Substitutions in a minibinder against a DUF5667 domain-containing protein

The target is a bacterial DUF5667 domain-containing protein: MFKRLFAILALFIGTNAVLAEDIHFDNEVYTLKYSALAPQTSGYGNEYFKKYENVSNWTKMVGIYYYPNEKDPIKYAQDFDKTVENTDNSVLLKFIQNKKYDKAAISFLVNGCENAKKYFEYDIYKFEKHPDKGMMVLKYAVKHYFANDSEIKSIAEKIKENNDKCLETIISSPIPPIVEKDIQLKE

The starting binder has 87 residues: GYIVIAKIPDMNLFPDVAPLMNKMSEVLSPKTYKELLKAIRIVGESDNLLEFINAVNEAYDKGGEEAALRVIREWYRIYKRLKRARQ

In silico complex, binder last:
């Protein structure tokens, strides 16, 4: 009887261990495919992608970044907003704070081109204190390729319609803990 | 539930403005495009944002970057002055 109970528990632990490298965000599942130490900040970053996508080829992704020495997430967000506004290929959409003023989020667009394919990257970053020390950042990004003005207008309509909902989702979403694994070479 | 700190002036016009801005980002130098973005923040507080972006695009089509830059700077100067007069 004790061995049967242990075998059942081990099966659940094994299944949960496989799922521990997956996260859920906005009712979608993302898999950890990039994880690296950031030597300059002594921090760590995790990047999660859709099942058949990767660091080099993705349409949606969730990033989690730890900054152990950054004490003021709101100040950091204010500086990041200035950076977005001063970057040639970036456009600020909205900068928000929660009602307690202890979390901030920024949505913006980045114009890019990969292998002659143009895209808009829709980005939302949330900045908040880590429970113990430093700052956590949650990134949500969607890449939209386009070839003509009709497609650009369609993408812009989706962003206009969904930006406030996405900001509400990210400002209210808990940030998963960092997974400290070295995963830097991607397929 | 959140408090807005900063935003683009008129998100309702974004679908109409986005294709025109994409074209300008491709044809204008980085410096001129930055001036366009700064002007949009001031002009965009008015009902004339789409008219402004169309005027910049038309000026580019007729006289290139120099013509576009003159339109950008003229609208910025006028609307900046109007904004100060209202304060």
């Amino acid at each position: 009887m004790f061995k049967r109970l242990f075998a059942i528990l081990a099966l659940f632990i094994g299944t949960n261990a496989v799922l521990a490298e997956d996260i859920h965000f906005d009712n979608e599942v993302y898999t950890l495919k990039y994880s690296a130490l950031a030597p300059q900040t002594s921090g760590y970053g995790n990047e999660y992608f859709k099942k058949y996508e990767n660091v080099s080829n993705w349409t949606k992704m969730v990033g989690i970044y730890y900054y152990p020495n950054e004490k003021d997430p709101i100040k950091y967000a204010q500086d990041f907003d200035k950076t977005v506004e001063n970057t040639d290929n970036s456009v600020l959409l909205k900068f928000i704070q929660n009602k307690k003023y202890d979390k901030a989020a920024i949505s913006f667009l980045v114009n890019g081109c990969e292998n002659a394919k143009k895209y808009f990257e829709y980005d939302i970053y949330k900045f908040e204190k880590h429970p113990d020390k430093g700052m956590m950042v949650l990134k949500y990004a969607v890449k939209h390729y386009f070839a003509n003005d009709s497609e650009i207008k369609s993408i812009a309509e989706k962003i206009k319609e969904n930006n406030d909902k996405c900001l509400e989702t990210i400002i209210s979403s808990p940030i998963p803990p960092i997974v400290e694994k070295d995963i830097q070479l991607k397929e | 539930g959140y408090i807005v700190i900063a935003k683009i002036p008129d998100m309702n016009l974004f679908p109409d403005v986005a294709p025109l801005m994409n074209k300008m980002s491709e044809v204008l130098s980085p410096k001129t495009y930055k001036e366009l973005l700064k002007a949009i923040r001031i002009v965009g507080e008015s009902d004339n944002l789409l008219e402004f972006i169309n005027a910049v695009n038309e000026a580019y089509d007729k006289g290139g970057e120099e013509a576009a830059l003159r339109v950008i700077r003229e609208w910025y100067r006028i609307y900046k002055r109007l904004k100060r007069a209202r304060q």

All structures and binding outcomes here are computed predictions, not measurements.

Step 1. In the starting design, our first reference, binder Ala6 pairs its backbone with target Phe95, while binder Pro30 and Leu37 graze target Asp88 and Ser90. What does A6M+P30N+L37V do to binding?

Result: It greatly impairs predicted binding, and the reference stays. No reliable bound arrangement emerges, so contacts cannot tell us which substitution is responsible.

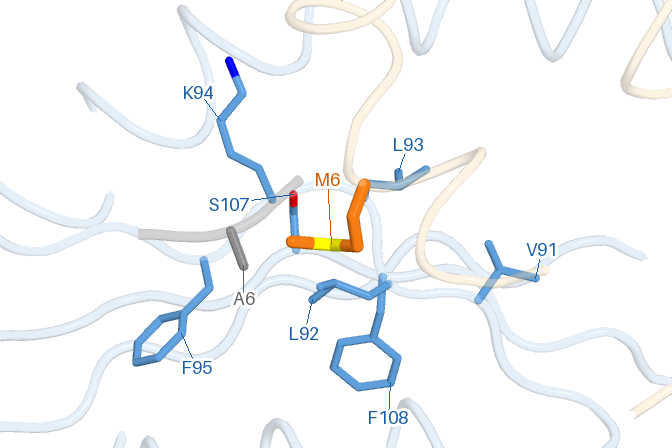
A6M laid onto the reference pose near target Leu92 and Phe95, with the old side chain gray, the new one orange and target residues blue. The close-ups each come from a single predicted structure, whose polar contacts are dashed; the text counts only contacts that most of the models share.

Step 2. The binder's strand residue Lys7 rests against target Lys94, and Phe14, in its first helix, against target Leu109, Ala156 and Ile159. Is K7G+F14L affinity-enhancing, affinity-reducing or neutral?

Result: Strongly affinity-enhancing in the prediction, and it becomes the reference. Binder Leu14 keeps the same three partners, while Gly7 only brushes the target's strand. Leucine may fit this hydrophobic patch more easily than a ring, though either substitution could be responsible.

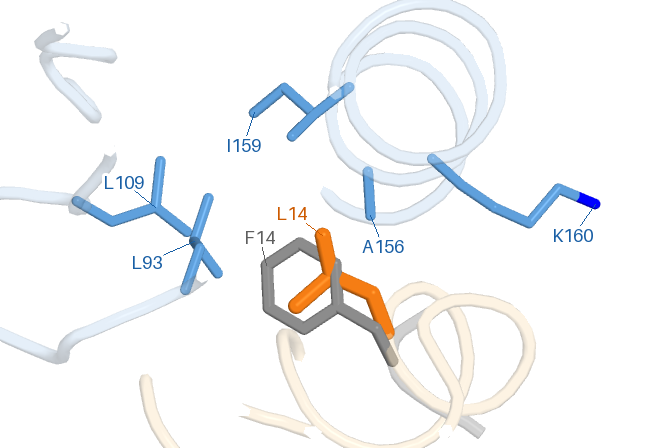
F14L among target Leu109, Ala156 and Ile159.

Step 3. Binder Asn12 just reaches target Lys160, and Lys34, in the binder's second helix, hydrogen-bonds to the backbone of target Asn86. Does N12D+K34D make a weaker binder?

Result: Yes, it is predicted to be weaker and is dropped. Binder Asp12 settles against target Lys160, but Asp34 loses the hydrogen bond and sits near target Asp88. Repulsion between those two carboxylates is the likelier cause.

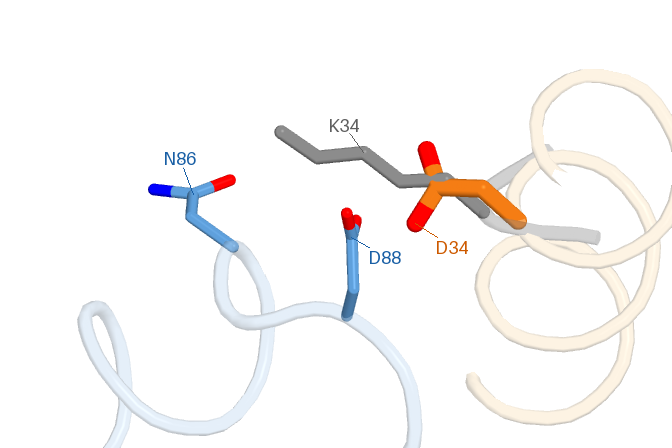
K34D beside target Asn86 and Asp88.

Step 4. Binder Ser25 grazes target Asn111. On the binder's second helix, Arg41 forms salt bridges with target Asp81 and Glu85 and leans on Leu92. How does S25Q+R41H affect binding?

Result: It impairs modelled binding and is not kept. Binder Gln25 gains a hydrogen bond to target Asn111, and binder His41 one to the backbone of target Leu92. Both salt bridges disappear, however, and the new contacts may be too little compensation.

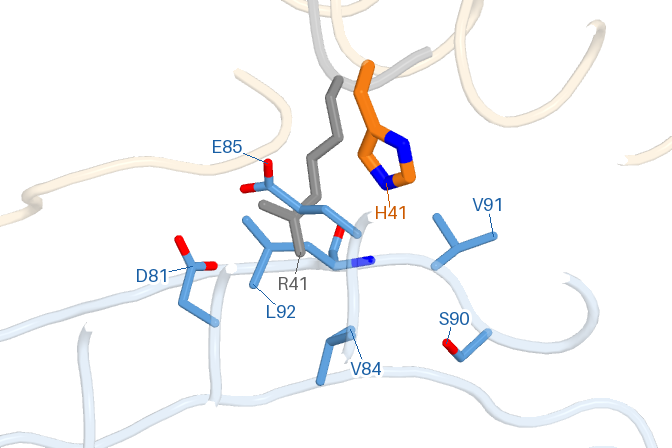
R41H near target Asp81, Glu85 and Leu92.

Step 5. At the binder's N-terminus, the Gly1 backbone hydrogen-bonds to target Glu168. Binder Tyr2 lies against target Ile96, Leu167, Glu168 and Ile171 and hydrogen-bonds to Asp164, while binder Asn12 brushes target Lys160. How would you classify the effect of G1D+Y2R+N12D on affinity?

Result: Strongly affinity-reducing by prediction, so the reference stands. The variant cannot be placed reliably on the target. Trading a well-packed ring for a charge is a plausible cause, but no contacts are available to confirm it.

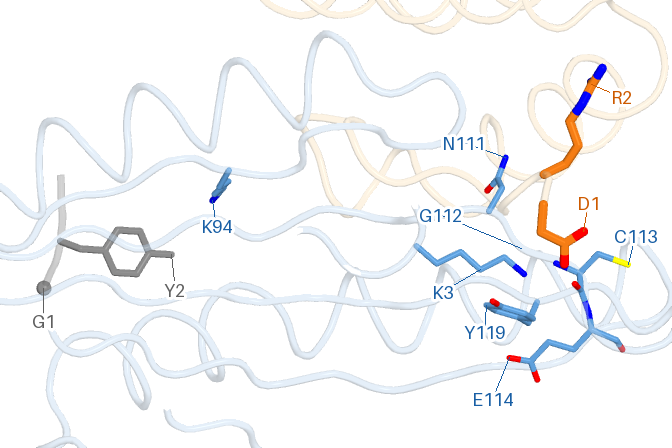
G1D+Y2R laid onto the reference pose, with target Lys94, Asn111 and Glu114.

Step 6. Binder Tyr2 and Ala6 hold target Asp164 and Phe95 by hydrogen bonds, and Asn22, in the binder's first helix, touches target Ile152. Does Y2F+A6E+N22E weaken binding?

Result: Yes, predicted binding is far weaker, and the variant is dropped. Without a dependable complex, the cause stays open. Phenylalanine lacks tyrosine's hydrogen-bonding hydroxyl, and the two new carboxylates may be costly to bury.

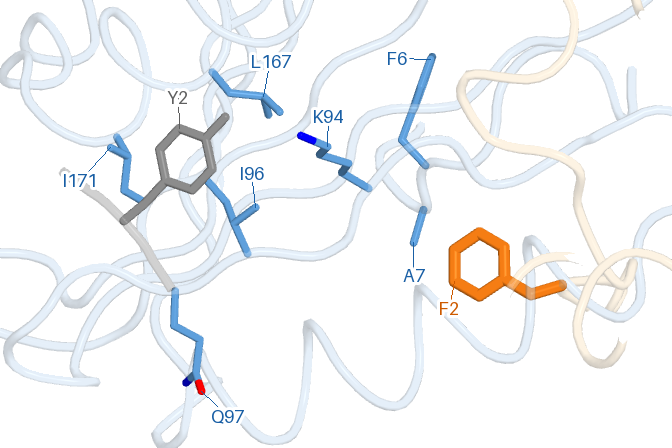
Y2F laid onto the reference pose near target Ile96, Leu167 and Ile171.

Step 7. Pro19, in the binder's first helix, contacts target Ile152 and Lys153, while binder Arg41 pairs with target Asp81 and Glu85. What does P19L+R41F do to binding?

Result: It enhances predicted binding and becomes the reference. Binder Leu19 additionally reaches target Asp149, and binder Ala18 now meets target Phe120. Binder Phe41 lies on target Glu85 and Leu92 without salt bridges. Leucine's larger surface and better helix compatibility may outweigh that loss, although neither substitution is tested alone.

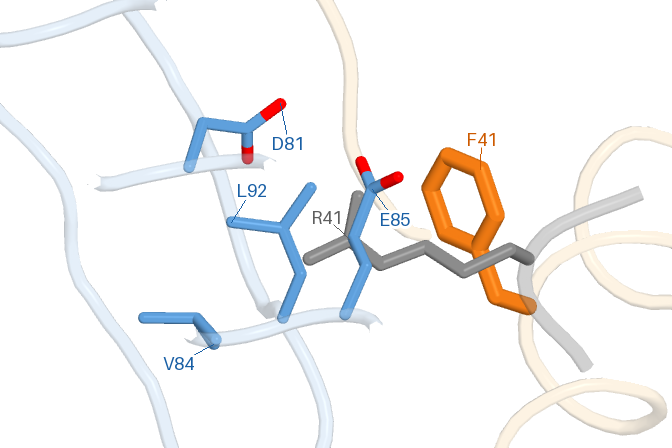
R41F beside target Asp81, Glu85 and Leu92.

Step 8. Binder Asn22 now hydrogen-bonds to target Lys118 and touches Phe146 and Ile152. Binder Glu26, one turn along, forms a salt bridge with the same lysine. Is N22W+E26Q affinity-enhancing, affinity-reducing or neutral?

Result: Affinity-reducing in the model, and it is set aside. Binder Trp22 adds packing against target Phe120 and a hydrogen bond to Asp149, but binder Gln26 makes no lasting contact. Losing the polar bonds to target Lys118 probably costs more than the large ring returns.

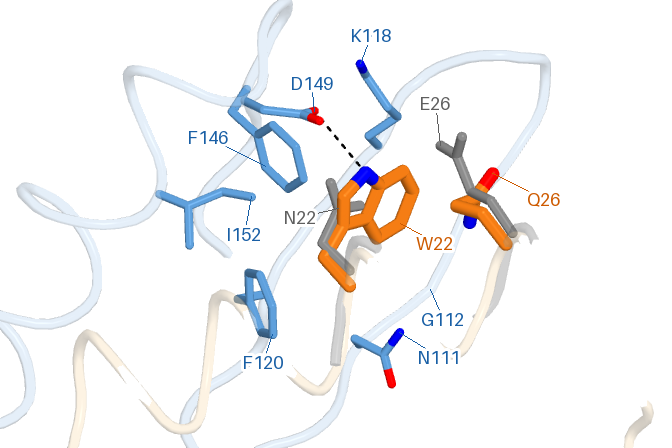
N22W+E26Q near target Lys118, Phe120, Phe146 and Asp149.

Step 9. Binder Ile5 runs alongside target Phe95, Ile96 and Gln97, and binder Leu14 nestles against target Ala156, Ile159 and Lys160. Does I5V+L14A make a weaker binder?

Result: Yes, it is computed to be weaker, and the reference stays. Binder Val5 preserves the strand contacts, whereas Ala14 only skims target Ala156 and Lys160. This points to lost hydrophobic packing at position 14.

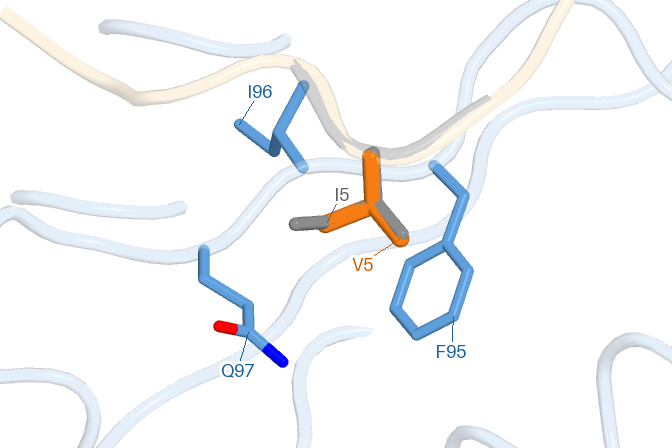
I5V alongside target Phe95, Ile96 and Gln97.

Step 10. Binder Asn22 hydrogen-bonds to target Lys118, and Leu37, in the binder's second helix, rests on the target's loop at Asp88 and Asn89. How does N22I+L37Q affect binding?

Result: It greatly impairs predicted binding and is discarded. Binder Ile22 adds contacts with target Asn111 and Phe120 but gives up the bond to Lys118. Binder Gln37 hydrogen-bonds to the target backbone at Thr87 and Ser90. The lost lysine bond may matter, but the contacts do not explain so large a drop.

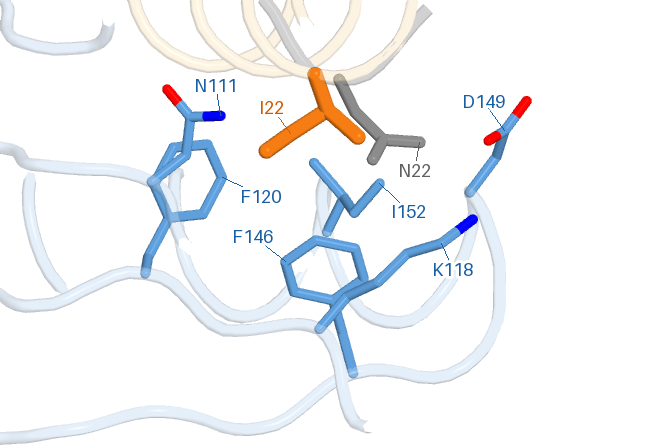
N22I among target Asn111, Lys118, Phe120 and Phe146.

Step 11. The binder's loop residue Pro9 has no stable partner, its Asn12 grazes target Lys160, and its Phe41 covers target Glu85 and Leu92. How would you classify the effect of P9K+N12D+F41R on affinity?

Result: Affinity-enhancing by prediction, and it becomes the reference. Binder Asp12 forms a salt bridge with target Lys160, and the restored Arg41 forms one with target Asp81. Binder Lys9 merely brushes target Lys94. The two charge pairs plausibly supply the gain, though their shares cannot be separated.

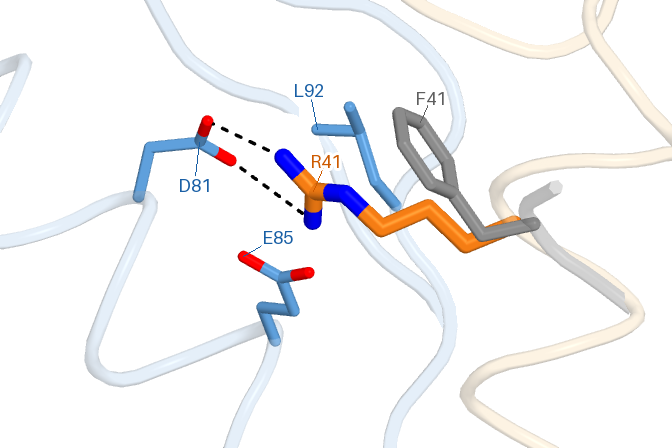
F41R beside target Asp81, Glu85 and Leu92.

Step 12. Binder Met11 spans target Leu93, Lys94, Lys160 and Asn163. Binder Leu14 covers the patch around target Ile159, and binder Lys38 hydrogen-bonds to target Asn86. Does M11W+L14G+K38S weaken binding?

Result: Yes, modelled binding is weaker, and the variant is dropped. Binder Trp11 retains only target Leu93 and Lys160, while the binder's Gly14 and Ser38 hardly reach the target. Lost packing, the missing hydrogen bond and glycine's tendency to loosen helices could all contribute.

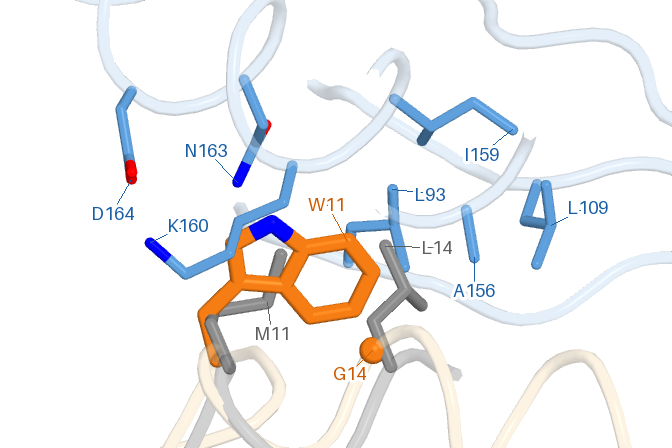
M11W+L14G near target Leu93, Ala156, Ile159 and Lys160.

Step 13. Binder Leu14 sits against target Ile159, while the binder's Asn22 and Lys34 hydrogen-bond to target Lys118 and Asn86. What does L14V+N22Y+K34R do to binding?

Result: It leaves predicted binding about unchanged, so the reference stays. Binder Tyr22 hydrogen-bonds to both target Lys118 and Asp149 and packs broadly, but the binder's Val14 and Arg34 make only glancing contacts. Gains and losses may cancel.

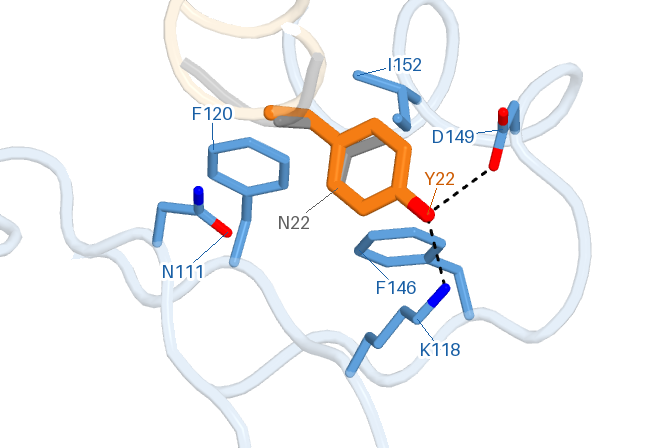
N22Y among target Lys118, Phe120, Phe146 and Asp149.

Step 14. Pro15, in the binder's first helix, touches target Ala156 and Glu157, and binder Lys38 hydrogen-bonds to target Asn86. Is P15L+K38N affinity-enhancing, affinity-reducing or neutral?

Result: Roughly neutral in the prediction, and it is not carried forward. Binder Leu15 lies against target Ile152, Lys153 and Ala156, while binder Asn38 loses the hydrogen bond. The new packing may simply offset that loss.

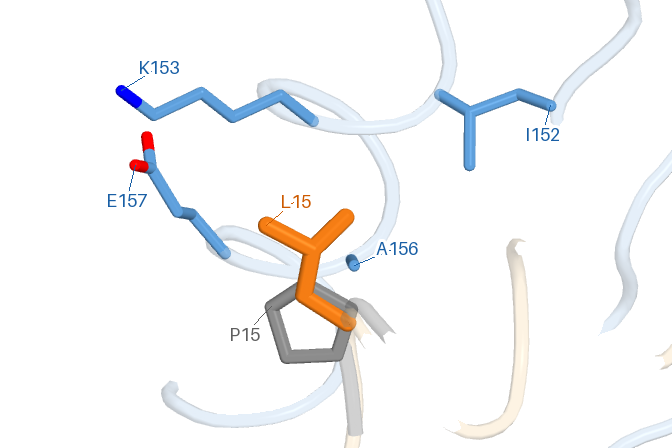
P15L beside target Ile152, Lys153, Ala156 and Glu157.

Step 15. Binder Ala6 pairs with target Phe95 through its backbone, and Ala18, in the binder's first helix, touches target Phe120. Does A6M+A18F make a weaker binder?

Result: No, predicted binding is about the same, and the reference stands. Binder Met6 adds packing against target Leu92 and Phe95, and binder Phe18 reaches target Leu109, Phe120, Ile152, Ile155, Ala156 and Ile159. Some packing is lost elsewhere, but the contacts do not clearly explain the lack of gain.

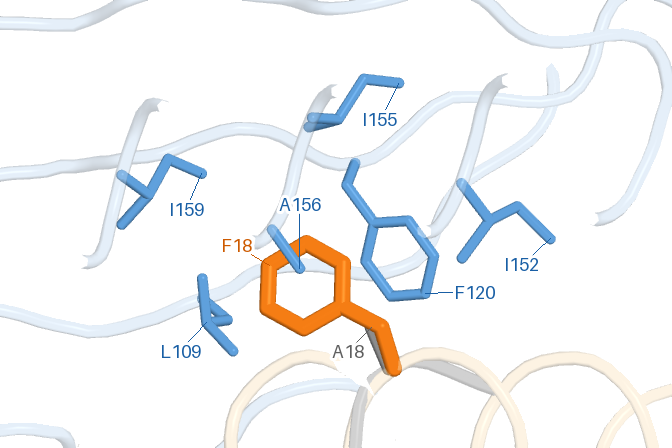
A18F among target Leu109, Phe120, Ile152 and Ile159.

The highest-ranked design is the reference from step 11. It carries K7G+P9K+N12D+F14L+P19L, with Arg41 back as it began, and is predicted to bind far better than the start.

Its sequence is: GYIVIAGIKDMDLLPDVALLMNKMSEVLSPKTYKELLKAIRIVGESDNLLEFINAVNEAYDKGGEEAALRVIREWYRIYKRLKRARQ

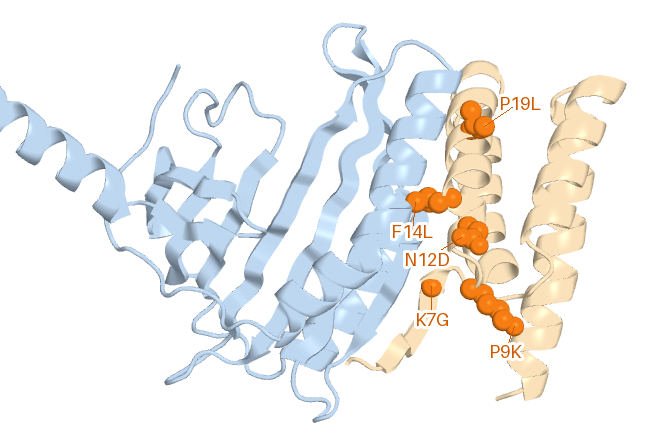
The final complex, with the target pale blue, the binder pale orange and side chains that differ from the start as orange spheres.

What, then, does this target want from a binder? The predictions favor a strand whose residues 3, 5, 6 and 8 pair their backbones with target Gln97, Phe95 and Leu93. Just before it, binder Tyr2 offers a ring to target Ile96, Leu167 and Ile171 and a hydrogen bond to Asp164. Along the binder's first helix, they favor medium-sized hydrophobic side chains: Met11, Leu14 and Leu19.

Around this packing, they favor complementary polar groups: binder Asp12 facing target Lys160, binder Asn22 and Glu26 facing target Lys118, and binder Arg41 facing target Asp81, although phenylalanine at 41 also appears in an improved variant.

The predictions argue against shrinking binder position 14 to alanine or glycine, placing an acid at 34 near target Asp88, giving up the bonds to target Lys118, or replacing binder Tyr2. Extra bulk at binder positions 15, 18 and 22 brings no net predicted gain in the combinations tried. Because every step changes several residues, each of these preferences remains an inference.